Point mutations in a nanobody modelled against a bacterial thioesterase domain-containing protein

The target was a bacterial thioesterase domain-containing protein.

Target sequence: MLSTEQMNAHTRNTLVGHLGIDFTVSEDGYVEATMPVDERTIQSYGYLHGGATIALAETVAGVGTFSIALPDKSCVGMQISASHISSARTGETVVAKGQIIHRGKSTHVWDVNVYAVDDNRLISTIRVTNAIVKNRNPSIFAE

Starting nanobody (VHH) binder, numbered sequentially along the chain: DVQLVESGGGLVQPGGSLRLSCAASESISPHAYEAWYRQGPGEQRELVAVIFGNGRTIYADSVKGRFTISRDNAKNMVYLLMSNLRPEDTAVYYCNRGANDPWGQGTQVTVSS

Computed backbone of the complex, before any changes:
Amino acid sequence: MLSTEQMNAHTRNTLVGHLGIDFTVSEDGYVEATMPVDERTIQSYGYLHGGATIALAETVAGVGTFSIALPDKSCVGMQISASHISSARTGETVVAKGQIIHRGKSTHVWDVNVYAVDDNRLISTIRVTNAIVKNRNPSIFAE
Amino acid sequence: DVQLVESGGGLVQPGGSLRLSCAASESISPHAYEAWYRQGPGEQRELVAVIFGNGRTIYADSVKGRFTISRDNAKNMVYLLMSNLRPEDTAVYYCNRGANDPWGQGTQVTVSS
């Protein structure tokens, strides 16, 4: 399993780092990460952009699958279904809790729920399907 | 269904200190965060402090520099050390770990001379 330090280091100079996503829990089949609600992630009225929330969920599920599939295989996203339940405002922090619910040979399915830290309200509930594919970069986590 | 039980509240003079404790009713699996909230009379519950799974913390501006959140994973305990207390810190204090966890009864902190 990848540590949260490894996850954060490998994603720092990507979309994930640009959104301020920080991995805080890494376990077999369970991943957590935070994302700020600020100028990087808001829509024009100062609320968290639903697309940024989806990016957070895909990131959690994608890294979770990748961590399970190492070293032999990797993953690509196939499908995401999102229901946005509540809004979050500039200044808040959201946290995604990703739990794998299906661990197949060729597919993983994750449930990712996103909460606002300020009052523990559910922001979004998201289902992510990943395809497990042949590893195209086998040395990505060798250092 | 993990129950969280707050304790350590009381009556204290301005400038005083208290340490609040949050105990879980059973062993806790990993969570994105563990946090303290407070609710004053007639007010909505507000975030006070949070600690994330990697140890990073966030504090409300009103308590920054005066309060410290900490966690003892071996004891399944979360603490809030409150220093230099002010009358406006008077509230019922709650701990919680996420949207699906039930709220406890809280612990009353009263700052008064």

Every structure and binding outcome described here was predicted by computation, and none was measured.

The first design carried F52W in CDR2, where the binder's Phe52 had packed against target residues Thr24, Thr34 and Val117. The predicted outcome was a large loss of affinity relative to the starting sequence. No reliable pose was obtained, so the contacts of Trp52 could not be assigned. The larger indole may have been difficult to fit into a space suited to a phenyl ring.

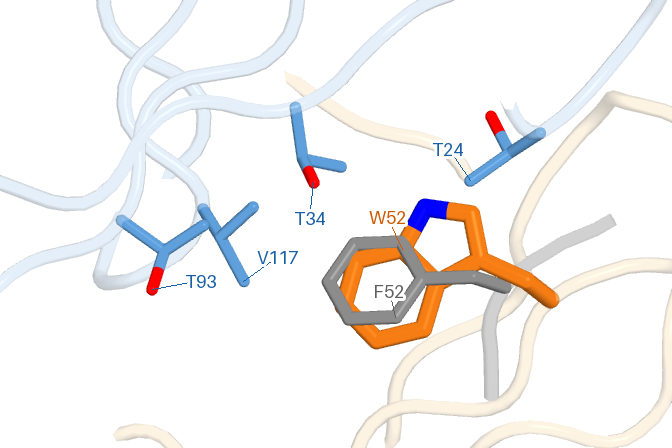
F52W near target Thr24, Thr34, Thr93 and Val117, with the old side chain in gray, the new one in orange and target residues in blue. Each close-up shows one of several predicted models, with close polar atoms joined by dashes; the description keeps to bonds found in a majority of the models.

F52L replaced the same ring, which lay against target Thr24, Thr34 and Val117, with a branched aliphatic group. Modelled binding was greatly diminished, and this design also lacked a dependable pose. Since both a larger and a smaller hydrophobic residue fared badly, the site probably depended on the size and flat shape of phenylalanine.

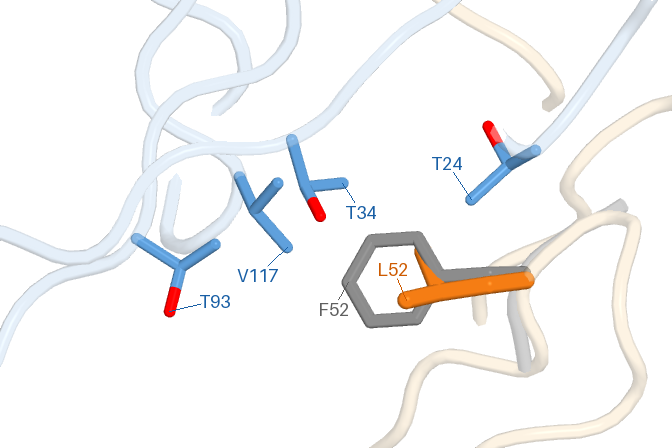
F52L with target Thr24, Thr34, Thr93 and Val117.

In CDR1, A32S added a hydroxyl to an alanine that had packed against the target's Glu32. The mutation made for a better predicted binder, and this design became the parent sequence, the best so far and the basis for further mutations. Ser32 only grazed target Val25, Glu32 and Lys97, so its contacts did not clearly explain the gain. A small polar group may have suited the charged surroundings better than a methyl.

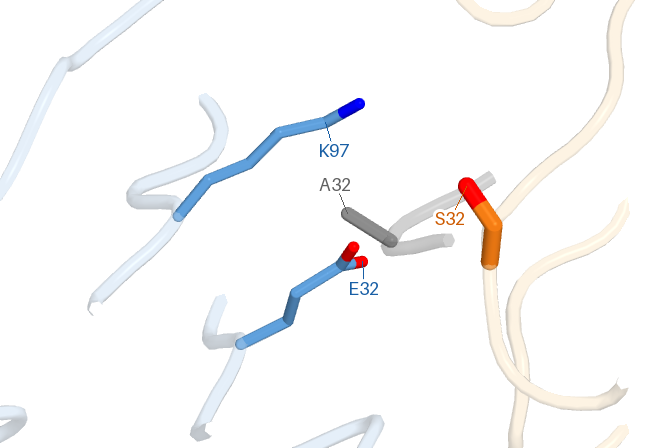
A32S beside target Glu32 and Lys97.

R97Q removed a positive charge from CDR3, where the binder's Arg97 had formed a hydrogen bond through its backbone to the target's Lys97. The modelled interface was about as favorable as that of the parent sequence, and the mutation was not kept. Gln97 made the same backbone bond, which suggested that the side chain contributed little.

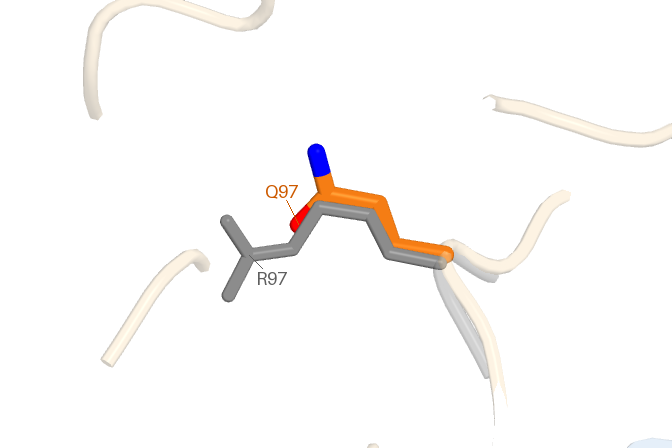
R97Q, with no target residue close enough to be drawn.

S32Y placed an aromatic ring where the binder's serine had lightly contacted target Val25, Glu32 and Lys97. A loss of affinity was predicted, and Ser32 was retained. Tyr32 packed against target Val25, Glu27, Tyr30 and Glu32 and formed a hydrogen bond to Glu27. These added contacts did not account for the result, although accommodating a bulky ring beside charged groups may have cost more than it returned.

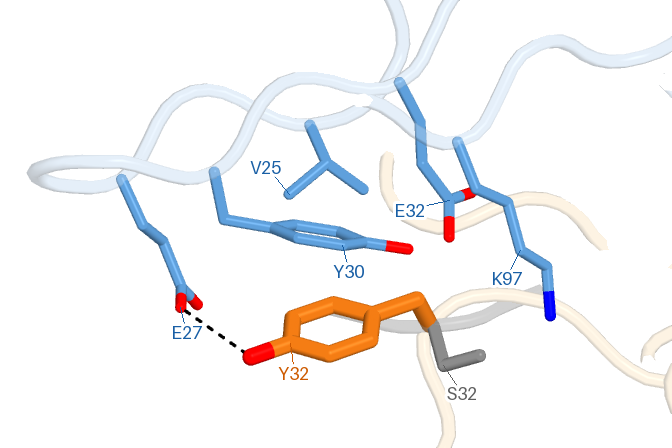
S32Y among target Val25, Glu27, Tyr30, Glu32 and Lys97.

The next design combined Y33N in CDR1 with G98D in CDR3. The binder's Tyr33 had packed against target Val95, Lys97 and Val117, while Gly98 had only brushed Asn120. Predicted binding was sharply weakened by the pair, and no trustworthy pose emerged. Either removing the ring or adding a charged side chain in place of glycine could have been responsible, and this design did not separate the two.

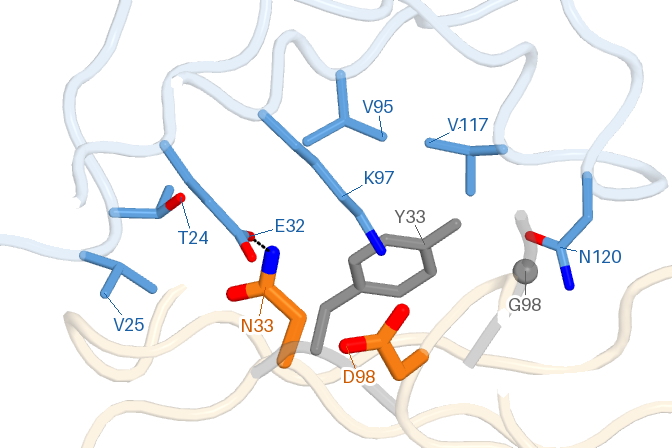
Y33N and G98D with target residues including Glu32, Val95, Lys97, Val117 and Asn120.

H31R altered a CDR1 histidine that had made marginal contact with target Val25, Glu27 and Glu32. The result was a better binder in the prediction, and Arg31 was carried into the parent sequence. The arginine remained only loosely in contact with Val25 and Glu27 and formed no salt bridge. A general attraction between its positive charge and this acidic part of the target was a plausible reason, though the contacts did not establish it.

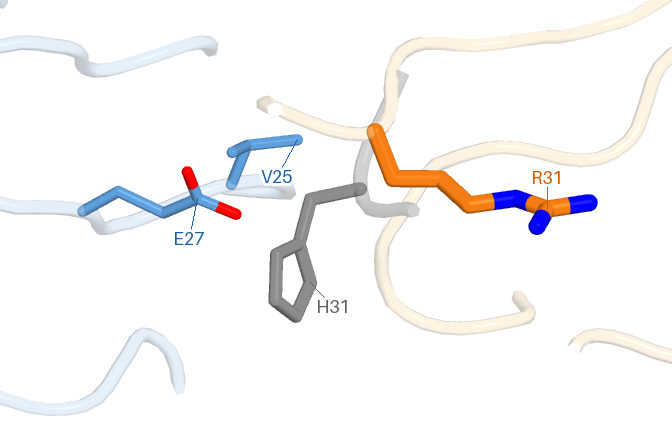
H31R near target Val25 and Glu27.

N54S shortened a CDR2 residue with several interactions. The binder's Asn54 had hydrogen-bonded to the backbone of target Phe23, paired backbone to backbone with Thr24, and packed against Thr24. The computed interface was far poorer than that of the parent sequence. Ser54 held no consistent contact with the target, and the binder's Pro30 also lost its packing against target Glu27. Serine was probably too short to replace the amide that secured the loop to this strand.

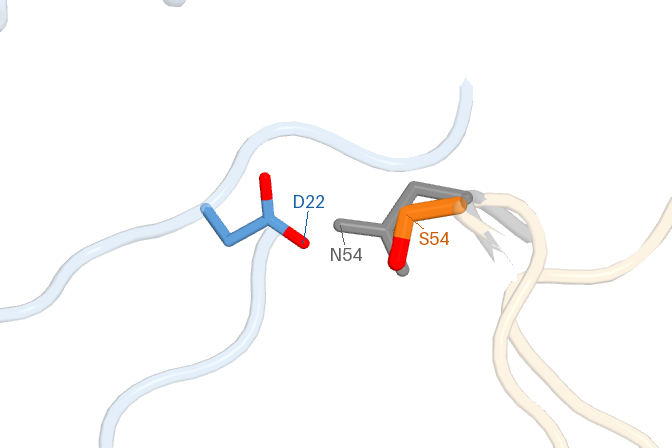
N54S with target Asp22.

N54D kept the size of the asparagine that had engaged target Phe23 and Thr24 but exchanged its amide for a carboxylate. The prediction was a large drop in affinity, with no well-defined pose. Aspartate lacks a side-chain hydrogen bond donor and would have brought a negative charge close to the target's Asp22. Together with the serine result, this suggested a need for both the reach and the donor group of asparagine.

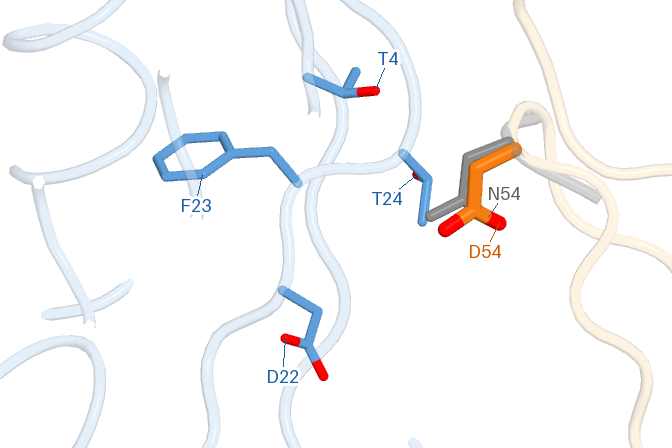
N54D with target Thr4, Asp22, Phe23 and Thr24.

E34M in CDR1 and A99G in CDR3 were introduced together. The binder's Glu34 had made no persistent target contact, whereas Ala99 had packed against target Tyr115 and Asn120. Modelled binding was enhanced, and both mutations entered the parent sequence. Met34 likewise had no stable contact, and Gly99 merely skimmed Tyr115. Elsewhere, the binder's Arg31 now packed against target Val25 and its framework Tyr37 against Asn120, while Pro30 lost its packing on target Glu27 and Tyr30, and Arg97 came close to the like-charged target Lys97. Removing a negative charge near an acidic surface or giving CDR3 more freedom may have helped, but neither mutation could be credited alone.

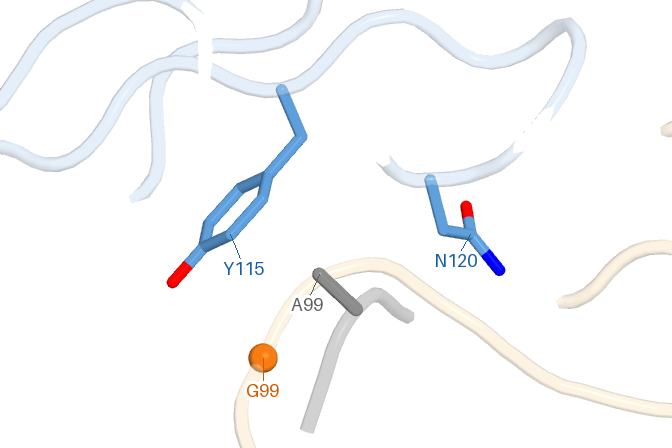
A99G beside target Tyr115 and Asn120.

G53W put a large side chain on a CDR2 glycine that had been in slight contact with target Thr24 and Val25. It made for a much worse predicted binder. Trp53 packed against Val25, but the binder's Arg31 no longer did so. The backbone pairing of binder Asn54 with target Thr24 and the packing of Tyr37 against Asn120 were also lost, although Arg97 regained its backbone bond to target Lys97. The indole appeared to displace more useful interactions than it supplied.

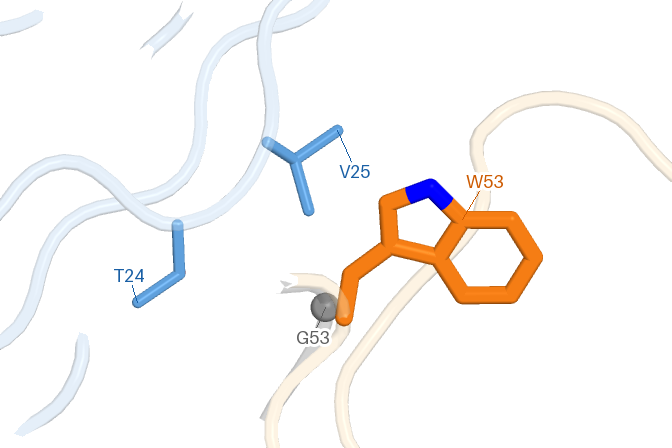
G53W with target Thr24 and Val25.

R31G removed the CDR1 side chain that packed against target Val25. The interface was predicted to be much less favorable than that of the parent sequence. Gly31 retained only faint contact with target Val25 and Glu32. The loss of packing and positive charge, perhaps with greater loop flexibility, offered a likely explanation consistent with the earlier advantage of arginine over histidine.

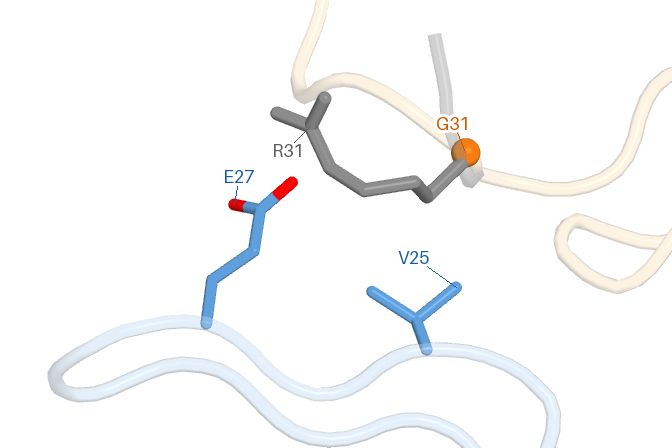
R31G near target Val25 and Glu27.

G98D was then examined alone. In the parent sequence, the backbone of the binder's Gly98 hydrogen-bonded to target Lys97 and Asn120. A large loss of affinity was predicted. Asp98 formed a salt bridge with Lys97, but the glycine's backbone bonds were lost and the binder shifted. In the new pose, binder Arg31 packed against target Tyr30 instead of Val25, and Tyr33 and Tyr37 bonded to the backbones of target Val117 and Asp118, respectively. The hydrogen bonds from binder Ser29 to target Glu27 and from Ser32 to Glu32 disappeared. The salt bridge apparently could not compensate for the close backbone approach that glycine allowed.

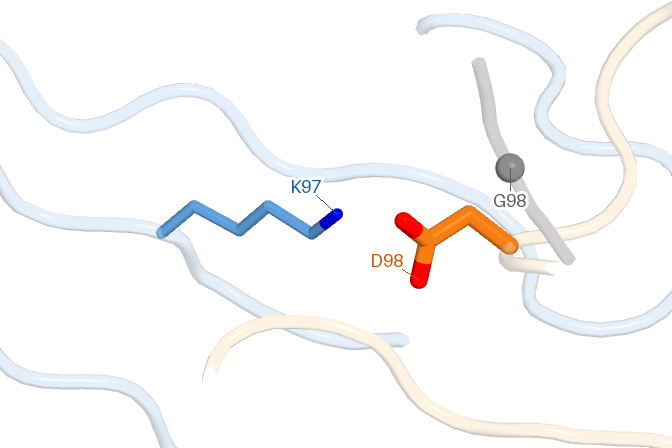
G98D with target Lys97.

F52W was revisited in the current parent sequence, where the binder's Phe52 still packed against target Thr24, Thr34 and Val117. Predicted binding was again greatly diminished. This time a pose was obtained, in which Trp52 kept those contacts and also reached Val95. Binder Leu47 gained packing on target Val117 and Arg97 a backbone bond to Lys97. However, Asn54 lost its hydrogen bond to target Asp22, Ile58 its packing on Thr93, and Tyr37 its packing on Asn120. The larger ring seemed to fit only at the expense of surrounding contacts.

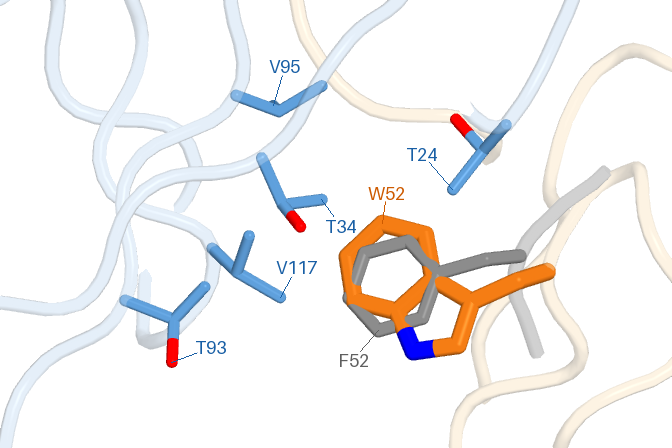
F52W with target Thr24, Thr34, Thr93, Val95 and Val117.

R97Y replaced the CDR3 arginine whose charge lay near target Lys97 and whose backbone bonded to Asn120. It made for an essentially unchanged binder in the prediction and was not adopted. Tyr97 preserved the backbone bond and removed the like-charge pairing. The binder's Ser32 gained a hydrogen bond to target Lys97, while Ser29 and Asn54 lost theirs to Glu27 and Asp22. As with glutamine, the position appeared to act mainly through its backbone.

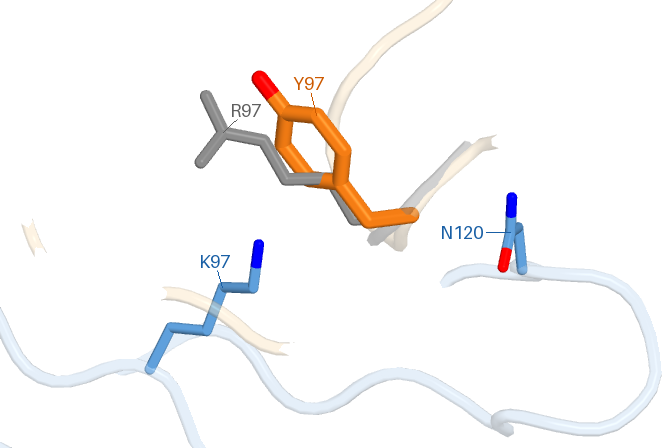
R97Y with target Lys97 and Asn120.

Another design paired S32A with G98D. The binder's Ser32 had hydrogen-bonded to target Glu32, and the Gly98 backbone to Lys97 and Asn120. The modelled interface was far worse than that of the parent sequence. Ala32 made no lasting contact, while Asp98 again formed a salt bridge with Lys97 in a shifted pose. Several new contacts appeared, but binder Ser29, Arg31 and Tyr33 lost their respective interactions with target Glu27, Val25 and Glu32. Because G98D alone had produced a similar shift and loss, it was probably sufficient to explain the result, and any added cost of S32A was unresolved.

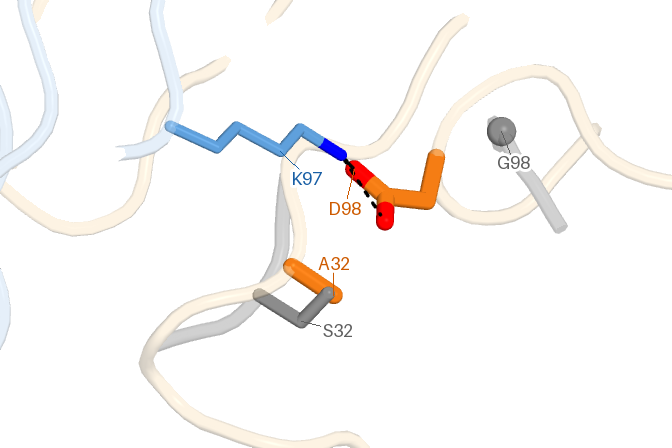
S32A and G98D with target Lys97.

Y33F removed the hydroxyl from the binder's Tyr33, which had packed against target Val95 and hydrogen-bonded to Asn120 and, through its backbone, to Glu32. The predicted outcome was a loss of affinity. Phe33 packed against Val95 and Lys97 but made neither hydrogen bond. Binder Tyr37 and Arg97 also lost their interactions with target Asn120, although Leu47 gained packing on Val117 and Arg97 a backbone bond to Lys97. The hydroxyl therefore seemed to support a wider network around Asn120.

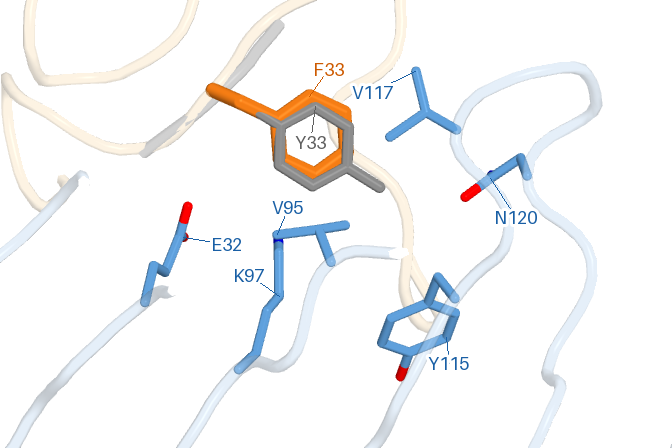
Y33F with target Glu32, Val95, Lys97, Tyr115, Val117 and Asn120.

Y33V substituted a short branched side chain for the same tyrosine, which had contacted target Glu32, Val95 and Asn120. Modelled binding was severely reduced, and no pose could be assigned with confidence. The larger penalty than for phenylalanine suggested that the ring provided important packing in addition to positioning the hydroxyl.

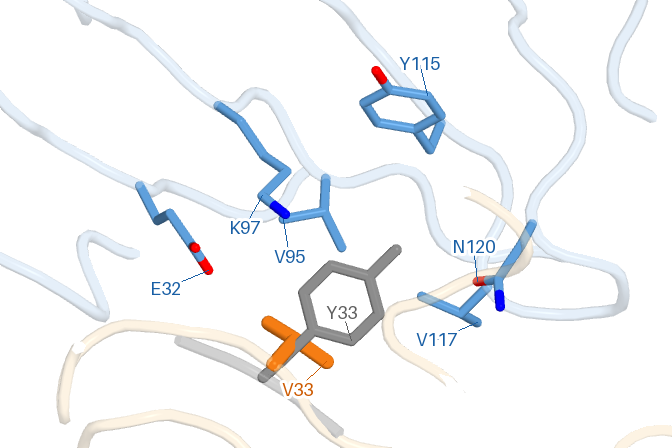
Y33V with target Glu32, Val95, Lys97, Tyr115, Val117 and Asn120.

The best design overall carried H31R, A32S, E34M and A99G. It had a confidently modelled interface and was predicted to bind far better than the starting nanobody.

Final sequence: DVQLVESGGGLVQPGGSLRLSCAASESISPRSYMAWYRQGPGEQRELVAVIFGNGRTIYADSVKGRFTISRDNAKNMVYLLMSNLRPEDTAVYYCNRGGNDPWGQGTQVTVSS

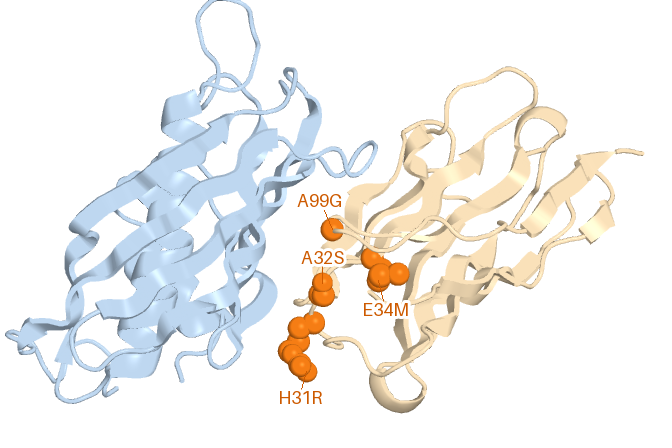
The final complex, with the target in pale blue, the binder in pale orange and the side chains that differ from the start as orange spheres.

For this target, the predictions favored a binder with phenylalanine at position 52 against target Thr24, Thr34 and Val117, asparagine at 54 to engage Asp22 and Thr24, and tyrosine at 33 to pack on Val95 and bond to Asn120. Glycine was preferred at binder position 53, next to the backbone pairing with target Thr24, and at 98, where the backbone met Lys97 and Asn120. Near target Val25, Glu27 and Glu32, arginine was favored at binder position 31 and a small polar serine at 32. Met34 and Gly99 were supported only as a pair, and position 97 tolerated arginine, glutamine or tyrosine. Binder Ser29, Tyr37, Leu47, Val50, Ile58 and Arg56, the last salt-bridged to target Asp22, completed the interface but were not varied. The predictions argued against bulky rings at 32 and 53, tryptophan or leucine at 52, serine at 54, aspartate at 54 or 98, and removal of the side chain at 31 or the hydroxyl or ring at 33, even where a mutation created new contacts of its own.